# Notebook: a nanobody against an arginine-lined strand of a TonB-dependent receptor

The target was a TonB-dependent receptor from *Capnocytophaga*, possibly a single domain of it. Such receptors sit in the bacterial outer membrane and take up scarce nutrients.

Target sequence: MFVQCKDVNARERDACFYDFFSQYIKQSILKSPYKELEGEATLLFSVEKDGSVALVRCVASSLYIRKEVQRTMDQFPKLIPAQQWGKPVRYFYRCRIRLN

The binder was a nanobody of 125 residues, numbered sequentially along the chain.

Starting binder sequence: QVQLVESGGGLVQTGGSLRLSCAASGRTSSLYDMGWFRQAPGKEREFVSSIELDGGDTFYANSVKGRFTISRDNAKNTVYLQMNSLKAEDTAVYYCAASGPDAFNLNSASSYLYWGQGTQVTVSS

Structure prediction before any mutation:
């Protein structure tokens, strides 16, 4: 979870996280020399107990999108991990991103 | 438009095994994930395990990893949960759940559109 979503009510935190994450990925890809790239990607990732982000799998419409996603995820900053009964836990996410 | 039916629950001794089944029917082509949640009395429903139907990736809660195995039979639209080395703490009603492609938080019950009626698993010492 992003720090910006920390104080959002519990019912809206997932939507907040989705919005920030998808925008972060899109903006990172658009800084590439291939910014006019069209396509889509589905990212399967985890946020670990220590807040590190790990890409599990990426299915993308092109090799260039896959490479840019991998690069972005390799550089991804630590996030606030999910909590269960007061303890950090690993959570899994799937995010679909469309590039126009 | 999707129905989920669980089976395989029951009473078992500590250290024993059970296999749960969840059969999906209806518009199953729209499903991307199927999985299991459980709810013990007085507790909130918690994630147990899930499988991505297209790619086959599996996910486990830390409390069951190494003891439970999720698998699927795409020909029958059926998902299985093999539960080994059962503990008293595993006693709960187990619910099958399914979601479409837009599910984001795969550990959250709110991401799942379809639910079964539940099957009771009781682990006695």
């Amino acid at each position: 979870m992003f720090v910006q979503c920390k104080d959002v009510n519990a019912r809206e935190r997932d939507a907040c996280f989705y919005d920030f994450f998808s925008q972060y990925i899109k903006q990172s890809i658009l800084k590439s020399p291939y910014k006019e790239l069209e396509g889509e990607a589905t990212l399967l990732f985890s946020v670990e107990k220590d807040g590190s982000v790990a890409l599990v799998r990426c299915v993308a419409s092109s090799l260039y999108i896959r490479k840019e996603v991998q690069r972005t995820m390799d550089q991804f900053p630590k996030l606030i991990p999910a909590q269960q009964w007061g303890k950090p836990v690993r959570y899994f996410y799937r995010c679909r991103i469309r590039l126009n | 438009q999707v129905q989920l039916v669980e089976s395989g629950g029951g009473l078992v001794q500590t250290g024993g095994s059970l296999r749960l089944s969840c059969a999906a029917s209806g518009r199953t082509s729209s499903l991307y994930d199927m999985g299991w949640f459980r709810q013990a009395p007085g507790k909130e429903r918690e994630f147990v395990s899930s499988i991505e139907l297209d790619g086959g990736d599996t996910f486990y809660a830390n409390s069951v990893k190494g003891r439970f195995t999720i698998s699927r039979d795409n020909a029958k639209n059926t998902v299985y949960l093999q539960m080994n080395s059962l503990k008293a703490e595993d006693t709960a009603v187990y619910y099958c759940a399914a979601s479409g492609p837009d599910a984001f938080n795969l550990n959250s019950a709110s991401s799942y559109l379809y639910w079964g009626q539940g099957t009771q698993v009781t682990v006695s010492s």

The effects described here are what a structure prediction model expects, and real binding may differ.

The site posed a mixed chemical problem. Along one target strand, Arg90, Arg94 and Arg96 brought positive charge, while Tyr91, Phe92 and Tyr93 brought aromatic surface. Next to it lay the target's helix residues Asp14, Phe17 and Tyr18, and a patch formed by Leu44, Val56 and Arg57. A binder had to satisfy charge, grease and exposed backbone together. In the starting model, the binder's CDR3 did most of this: Phe104 sat among Phe17, Tyr18, Phe45, Tyr93 and Cys95 of the target, Asn105 hydrogen-bonded to Asp14, and Leu106 and Asn107 followed the strand at Phe92. Binder residues Asp33, Glu52, Asp57 and Asp102 formed salt bridges with target arginines.

## Round 1: Ser99 to Glu

Ser99, early in the binder's CDR3, made only slight contact with the target's Arg94. The mutation put a longer, negatively charged side chain there.

The mutant was a poorer predicted binder than the starting design, which remained the incumbent. Glu99 found no steady partner on the target. Nearby, Gly100 lost its backbone hydrogen bond to the target's Arg94, and Pro101 lost its packing on Arg96. An acid close to arginines looks sensible on charge alone, but here no salt bridge formed to repay the change.

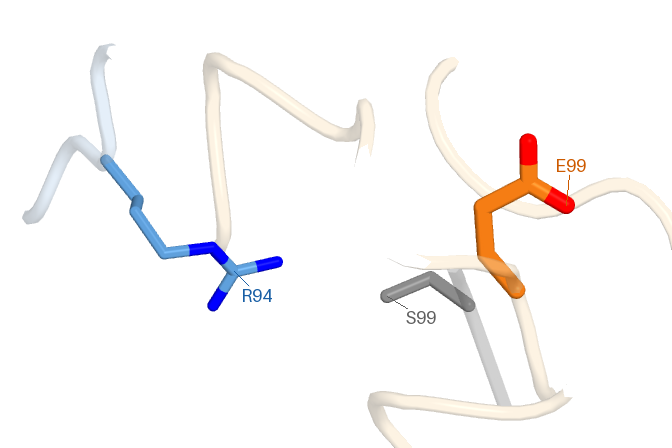
Close-up of Ser99 to Glu near the target's Arg94, with the old side chain in gray, the new one in orange and the target in blue. Each close-up shows one of several predicted models, with close polar atoms joined by dashes; the discussion ignores those that don't recur across predictions.

## Round 2: Asp57 to Tyr with Ala103 to Val

Asp57, in the binder's CDR2, packed on the target's Leu44 and formed a salt bridge with its Arg57. Ala103, in CDR3, only grazed the target's Arg94. One mutation exchanged a charge for an aromatic ring; the other added a little bulk.

The pair outperformed the starting design in silico and became the new incumbent. Tyr57 packed on the target's Leu44 and Val56, without the salt bridge, while Val103 touched no more than Ala103 had. Phe104 also gained packing on the target's Asp14. A ring probably suits the greasy Leu44 and Val56 patch, though the two mutations were not separated. The Gly100 and Pro101 contacts lost in round 1 vanished here too, so their loss alone cannot explain that earlier result.

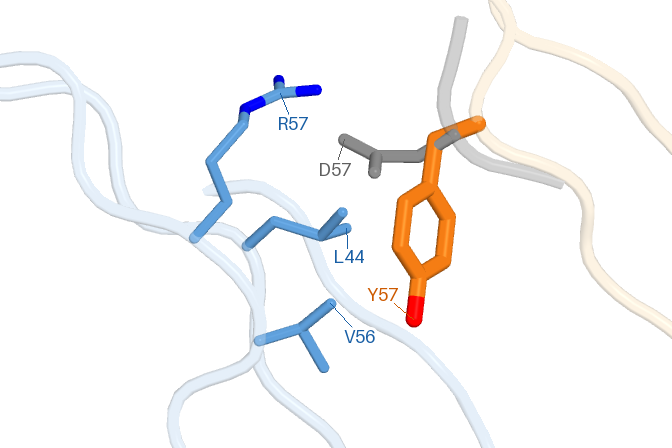
Close-up of Asp57 to Tyr beside the target's Leu44, Val56 and Arg57.

## Round 3: Leu106 to Tyr

In the incumbent, Leu106 of CDR3 packed on the target's Phe92 and Tyr93 and shared a backbone-to-backbone hydrogen bond with Phe92. The mutation replaced a compact greasy side chain with a larger aromatic one bearing a hydroxyl.

The variant ranked far lower, and the incumbent stayed. Oddly, Tyr106 kept the backbone bond and touched more of the target: Leu44, Phe92, Tyr93 and Arg94. Elsewhere, Pro101 gained a backbone hydrogen bond to Arg94, Asp102 lost its salt bridge with Arg96, and Phe104 lost Phe45. These contacts do not explain so large a drop; the added size may fit poorly in a way they do not show.

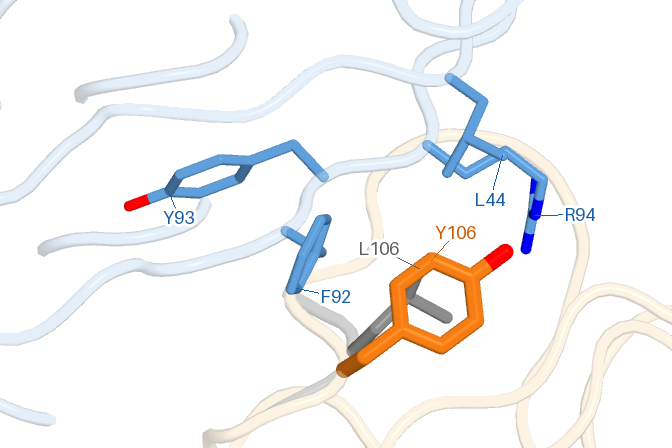
Close-up of Leu106 to Tyr against the target's Leu44, Phe92, Tyr93 and Arg94.

## Round 4: Phe104 to Tyr

Phe104 was the most buried-looking residue of CDR3. It packed on the target's Asp14, Phe17, Tyr18, Phe45, Tyr93 and Cys95, and its backbone paired with that of Arg94. The mutation kept the ring and added one hydroxyl.

The predicted effect was strongly negative, so the incumbent was retained. The model could not settle on a reliable placement for the mutant, leaving no new contacts to read. The likely problem was a polar group introduced into largely greasy surroundings.

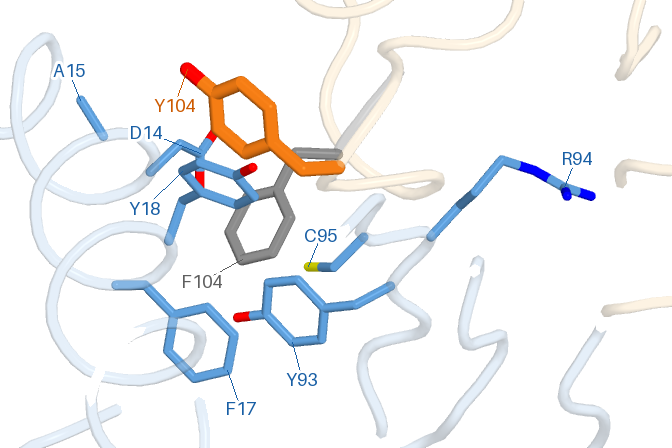
Close-up of Phe104 to Tyr among the target's Asp14, Ala15, Phe17, Tyr18, Tyr93, Arg94 and Cys95.

## Round 5: Val103 to Glu with Phe104 to Met

Val103 still only brushed the target's Arg94, while Phe104 filled the pocket described in round 4. This round placed an acid at the first position and a flexible, ringless side chain at the second.

The double mutant was predicted to bind much more weakly, and the incumbent held. Glu103 did find partners, packing on the target's Tyr18 and Cys95 and hydrogen-bonding to the backbone of Arg96. Met104 kept its backbone pairing with Arg94 and gained a backbone bond to Tyr18, but its side chain now packed only on Arg94. Losing the aromatic packing is a plausible cause, although this pair could not say which mutation mattered.

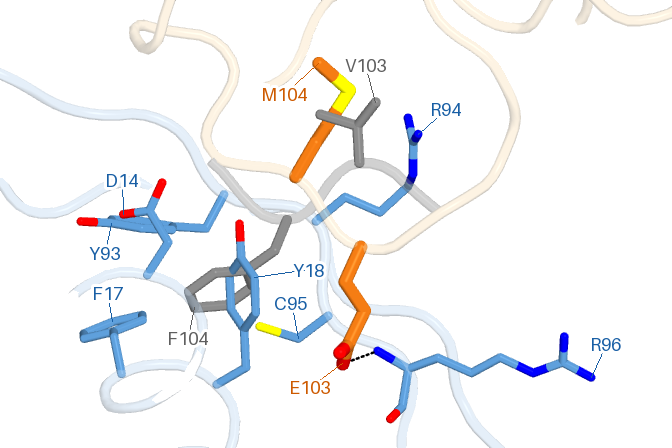
Close-up of Phe104 to Met and Val103 to Glu near the target's Asp14, Phe17, Tyr18, Tyr93, Arg94, Cys95 and Arg96.

## Round 6: Phe104 to Met

Here the methionine stood alone, with Val103 left in place. The residue it replaced was the same Phe104, packed among the target's helix and strand residues.

It too underperformed by a wide margin in silico, and the incumbent did not change. Met104 held the backbone pairing with Arg94 and still packed on the target's Asp14, Tyr18 and Cys95, but lost Phe17, Phe45 and Tyr93. The single mutation was therefore enough for a large predicted loss, probably because methionine, though greasy, cannot replace the ring against aromatic neighbors.

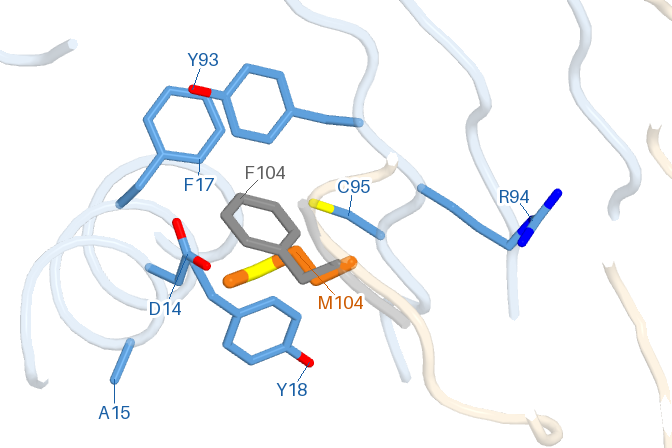
Close-up of Phe104 to Met among the target's Asp14, Ala15, Phe17, Tyr18, Tyr93, Arg94 and Cys95.

## Round 7: Asn105 to His

Asn105, next along CDR3, hydrogen-bonded to the target's Asp14 and packed on Asp14, Tyr91 and Tyr93. Histidine is also polar, but bulkier and ringed.

The mutant ranked far below the incumbent, which was kept. No dependable pose emerged, so its contacts cannot be described. Histidine's greater size is one possible reason in a spot that held a small amide.

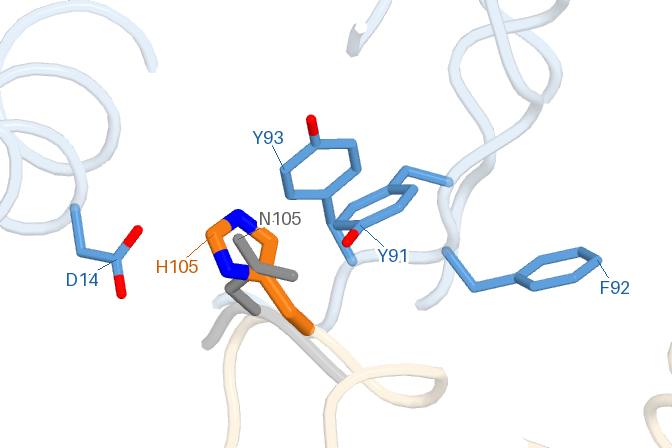
Close-up of Asn105 to His beside the target's Asp14, Tyr91, Phe92 and Tyr93.

## Round 8: Phe104 to Asn with Ser108 to Pro

This pair replaced the pocket-filling Phe104 with a small polar residue, and Ser108, which made slight contact with the target's Asp14, with a rigid proline.

Predicted binding was much weaker, and the incumbent stood. Neither new residue could be placed with confidence. Asparagine offers neither the bulk nor the grease of phenylalanine, which probably hurt, but proline's share remains unknown.

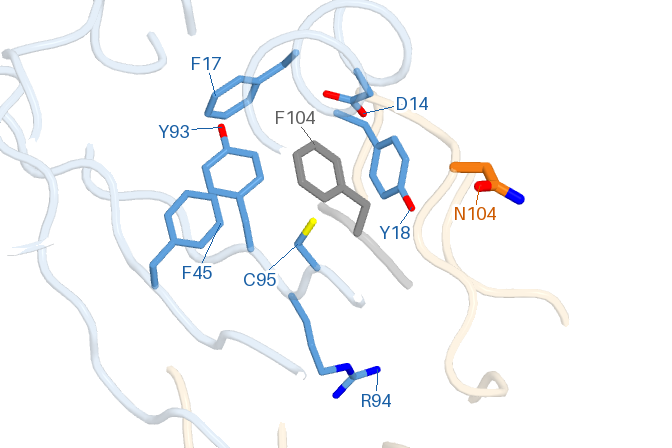
Close-up of Phe104 to Asn, laid onto the earlier design's pose, with the target's Asp14, Phe17, Tyr18, Phe45, Tyr93, Arg94 and Cys95.

## Round 9: Tyr57 to Asn with Asn107 to Ile

Tyr57 of CDR2 packed on the target's Leu44 and Val56. Asn107 of CDR3 packed on Tyr91 and used its side chain to hydrogen-bond to the backbone of Phe92. The mutations made the first position small and polar and the second greasy.

The double mutant was a far poorer predicted binder and was not carried forward. The model offered no firm position for either residue. Isoleucine cannot make the side-chain hydrogen bond that Asn107 made, a likely contributor, but the two effects were not separated.

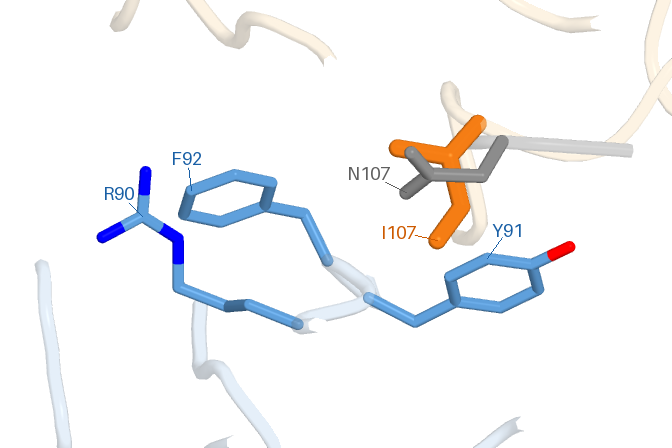
Close-up of Asn107 to Ile, laid onto the earlier design's pose, near the target's Arg90, Tyr91 and Phe92.

## Round 10: Gly100 to Asp with Asn105 to Pro

Gly100 lay lightly against the target's Arg94, and Asn105 held its hydrogen bond to Asp14. The mutations added a negative charge at one and a rigid, greasy ring at the other.

In silico the pair fell far short of the incumbent, which continued unchanged. Again the predicted pose was too uncertain to interpret. Proline has no side-chain group to hydrogen-bond to Asp14, which may account for part of the loss; the aspartate's effect cannot be told apart.

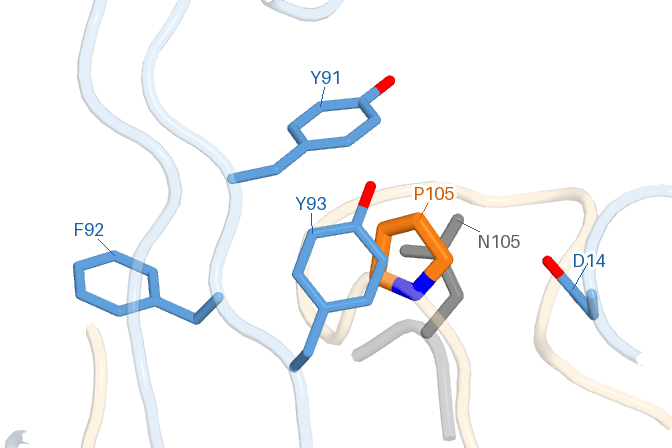
Close-up of Asn105 to Pro beside the target's Asp14, Tyr91, Phe92 and Tyr93.

## Round 11: Asn107 to Asp

Only Asn107 changed this time, the residue that packed on the target's Tyr91 and bonded to the backbone of Phe92. Aspartate is nearly the same size, but negatively charged.

The predicted effect was large and negative, leaving the incumbent in place. No trustworthy pose was available. With size almost constant, the change from neutral amide to charged acid is the likeliest cause.

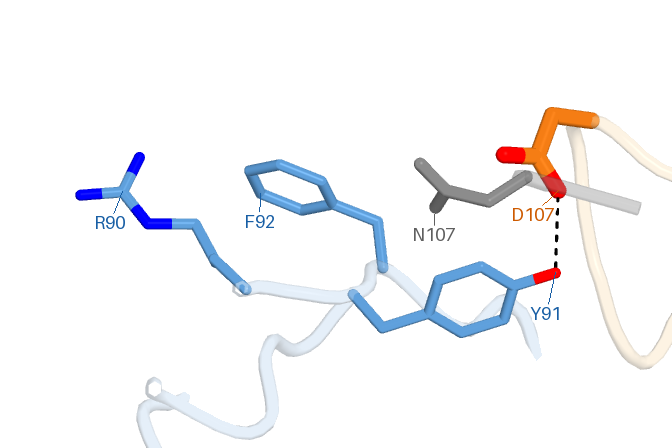
Close-up of Asn107 to Asp near the target's Arg90, Tyr91 and Phe92.

## Round 12: Phe104 to Glu

The mutation put a charged, flexible acid where Phe104 had packed against the target's Phe17, Tyr18, Phe45, Tyr93 and Cys95.

The variant was predicted to bind far more weakly, and the incumbent remained. Its placement was not resolved with any confidence. A negative charge probably sits badly among aromatic residues and near the target's own Asp14, even with arginines close by.

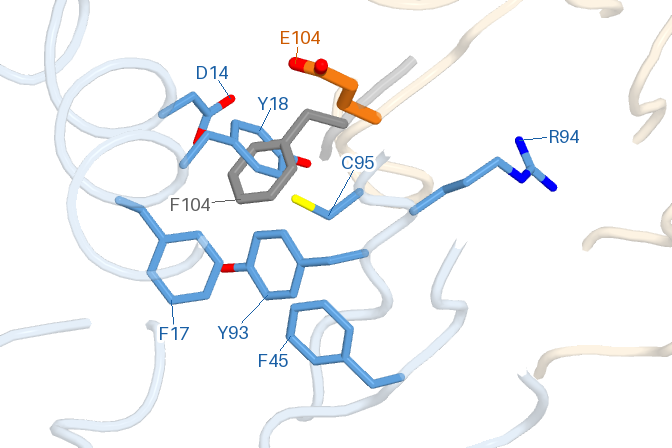
Close-up of Phe104 to Glu among the target's Asp14, Phe17, Tyr18, Phe45, Tyr93, Arg94 and Cys95.

## Round 13: Asp33 to Leu

Asp33, in the binder's CDR1, formed a salt bridge with the target's Arg94. Leucine removed that charge and put a greasy side chain in its place.

The mutant ranked higher and became the new incumbent. Leu33 itself made no steady contact with the target. Asn62 now hydrogen-bonded through its side chain to the backbone of the target's Arg90, and Pro101 through its backbone to Arg94. Against that, Glu52 lost a salt bridge with Arg94, Asp102 lost one with Arg96, and Phe104 lost Phe45. The contacts do not clearly explain the gain; perhaps the Asp33 salt bridge repaid little of the cost of stripping water from its charges.

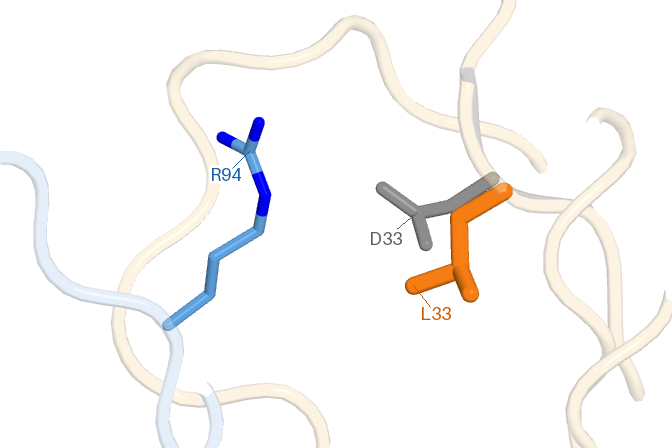
Close-up of Asp33 to Leu near the target's Arg94.

## Round 14: Asn105 to Arg

In the new incumbent, Asn105 still hydrogen-bonded to the target's Asp14 and packed on Tyr91 and Tyr93. Arginine brought length and a positive charge that could pair with Asp14.

It was nevertheless a much poorer predicted binder, and the incumbent was kept. Arg105 did form the salt bridge with Asp14 and kept the packing on both tyrosines. Asn107 gained a side-chain bond to the backbone of Arg90, while Asn62 lost its own bond there. The local contacts looked sound, so they do not account for the drop; arginine's size, or its charge near the target's arginines, may have counted against it.

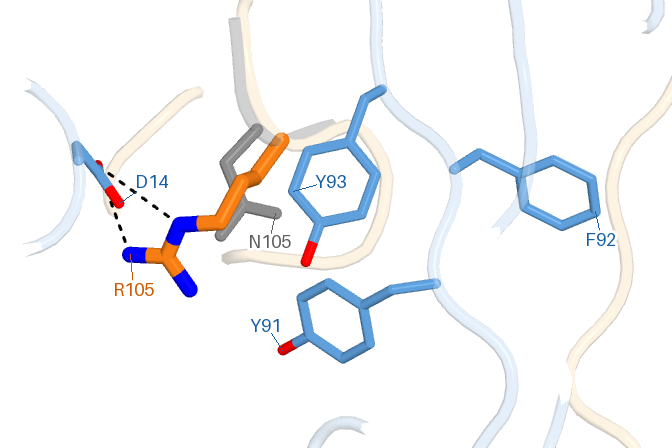
Close-up of Asn105 to Arg beside the target's Asp14, Tyr91, Phe92 and Tyr93.

## Round 15: Tyr57 to Asp with Asn105 to His

Tyr57 now packed on the target's Val56 alone, and Asn105 kept its contacts with Asp14, Tyr91 and Tyr93. The pair restored the starting aspartate at 57 and placed histidine at 105.

The result was a far lower predicted ranking, with no change of incumbent. Asp57 recovered a salt bridge with the target's Arg57. His105 packed on Tyr91 and Tyr93 but lost Asp14, while Tyr32 and Asn107 gained hydrogen bonds to Arg94 and to the backbone of Arg90. Since histidine alone had fared just as badly in round 7, it probably carried much of the loss, though that test used the earlier incumbent.

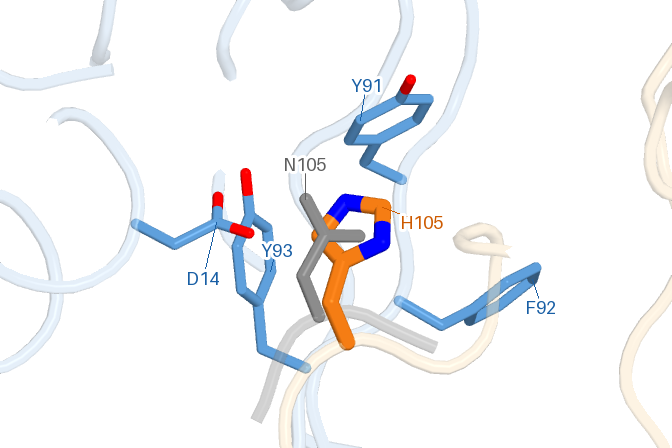
Close-up of Asn105 to His beside the target's Asp14, Tyr91, Phe92 and Tyr93.

## Round 16: Tyr57 to Asp with Val103 to Ala

This round returned both positions from round 2 to their starting residues, now with Leu33 present. Tyr57 had packed on the target's Val56, and Val103 had barely met Arg94.

The double mutant was predicted to bind more weakly, by a plain rather than a large margin, so the incumbent survived. Asp57 packed on the target's Leu44 and Arg57 and regained its salt bridge; Glu52 also recovered one with Arg94. Ala103 made the same faint contact as valine, and Asn62 lost its bond to Arg90. Two extra salt bridges did not compensate, which fits the idea that greasy surface is worth more here, but the pair was again tested only together.

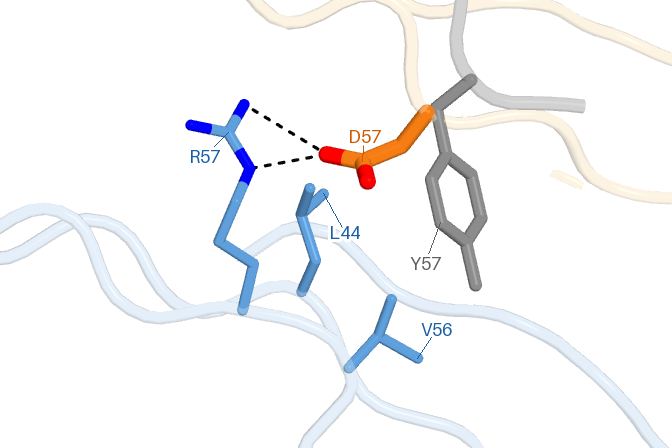
Close-up of Tyr57 to Asp beside the target's Leu44, Val56 and Arg57.

## Round 17: Phe104 to Leu with Asn107 to Leu

Phe104 packed on the target's Asp14, Phe17, Tyr18, Tyr93 and Cys95; Asn107 packed on Tyr91 and bonded to the backbone of Phe92. Both became leucine, greasy but without a ring or a polar group.

The pair did much worse than the incumbent in the predictions and was set aside. Neither leucine had a pose worth interpreting. The loss of the ring at 104 and of the hydrogen-bonding amide at 107 are both plausible causes, and this round could not divide the blame.

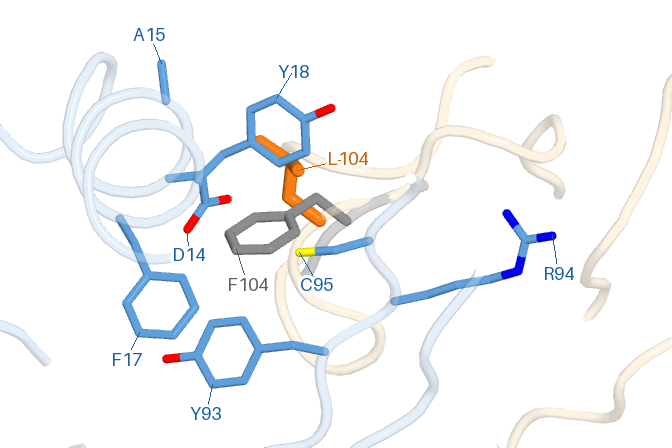
Close-up of Phe104 to Leu among the target's Asp14, Ala15, Phe17, Tyr18, Tyr93, Arg94 and Cys95.

## Round 18: Asp102 to Gly

Asp102 of CDR3 had formed a salt bridge with the target's Arg96 in the starting design, but in the incumbent it made only faint contact there. Glycine removed the side chain altogether.

The predicted ranking was essentially level, and the incumbent was not replaced. Gly102 had no steady contact with the target. A side chain that was already doing little could apparently be removed at little predicted cost.

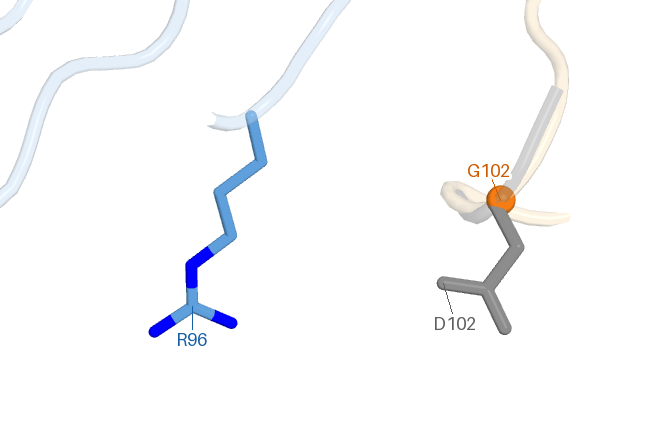
Close-up of Asp102 to Gly near the target's Arg96.

## The final design

The best design was the incumbent from round 13, carrying Asp33 to Leu, Asp57 to Tyr and Ala103 to Val. It ranked far higher than the starting design, and its modelled interface was confident.

Final binder sequence: QVQLVESGGGLVQTGGSLRLSCAASGRTSSLYLMGWFRQAPGKEREFVSSIELDGGYTFYANSVKGRFTISRDNAKNTVYLQMNSLKAEDTAVYYCAASGPDVFNLNSASSYLYWGQGTQVTVSS

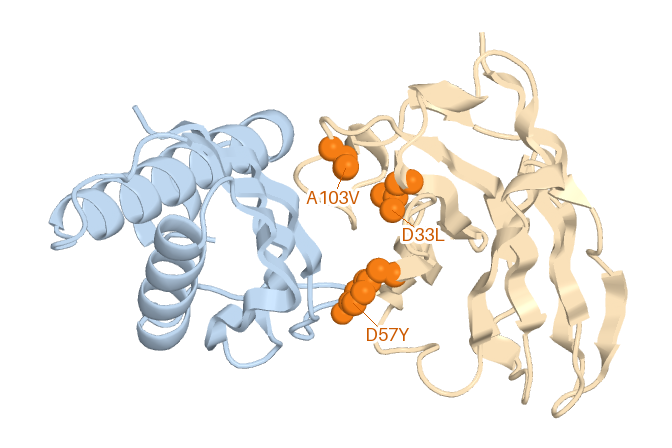
The whole final complex, with the target in pale blue, the binder in pale orange and the side chains that differ from the start as orange spheres.

## What this target wants from a binder

The predictions favor a CDR3 that fills the aromatic pocket and follows the target's strand from Tyr91 to Arg94. Position 104 carried the most evidence. It wants phenylalanine: tyrosine, methionine and glutamate each brought a large predicted loss alone, and asparagine and leucine did so in pairs. Greasiness without the ring was not enough, nor was the ring with a hydroxyl.

Position 105 favors asparagine, a small amide that reaches the target's Asp14 and rests on Tyr91 and Tyr93. Histidine and arginine each failed badly in silico alone, arginine even with a salt bridge to Asp14; proline did so in a pair. Position 107 also favors asparagine, whose side chain bonds to the backbone of Phe92. Aspartate was much worse alone, and isoleucine and leucine were in pairs. At 106, leucine was preferred to tyrosine, the only alternative tried.

Around this core, tyrosine at 57 seems to suit the target's Leu44 and Val56 patch, but it was never separated from valine at 103 in the comparisons that favored it. Leucine at 33 was favored over aspartate without touching the target, for reasons the contacts leave open. Position 102 tolerated glycine.

The main thing to avoid is counting salt bridges. The target's arginines invite acids, yet glutamate at 99 or 104 lowered the predicted ranking, and removing Asp33 raised it. The predictions favor keeping the Phe104, Asn105, Leu106 and Asn107 core intact and looking for gains at its edges.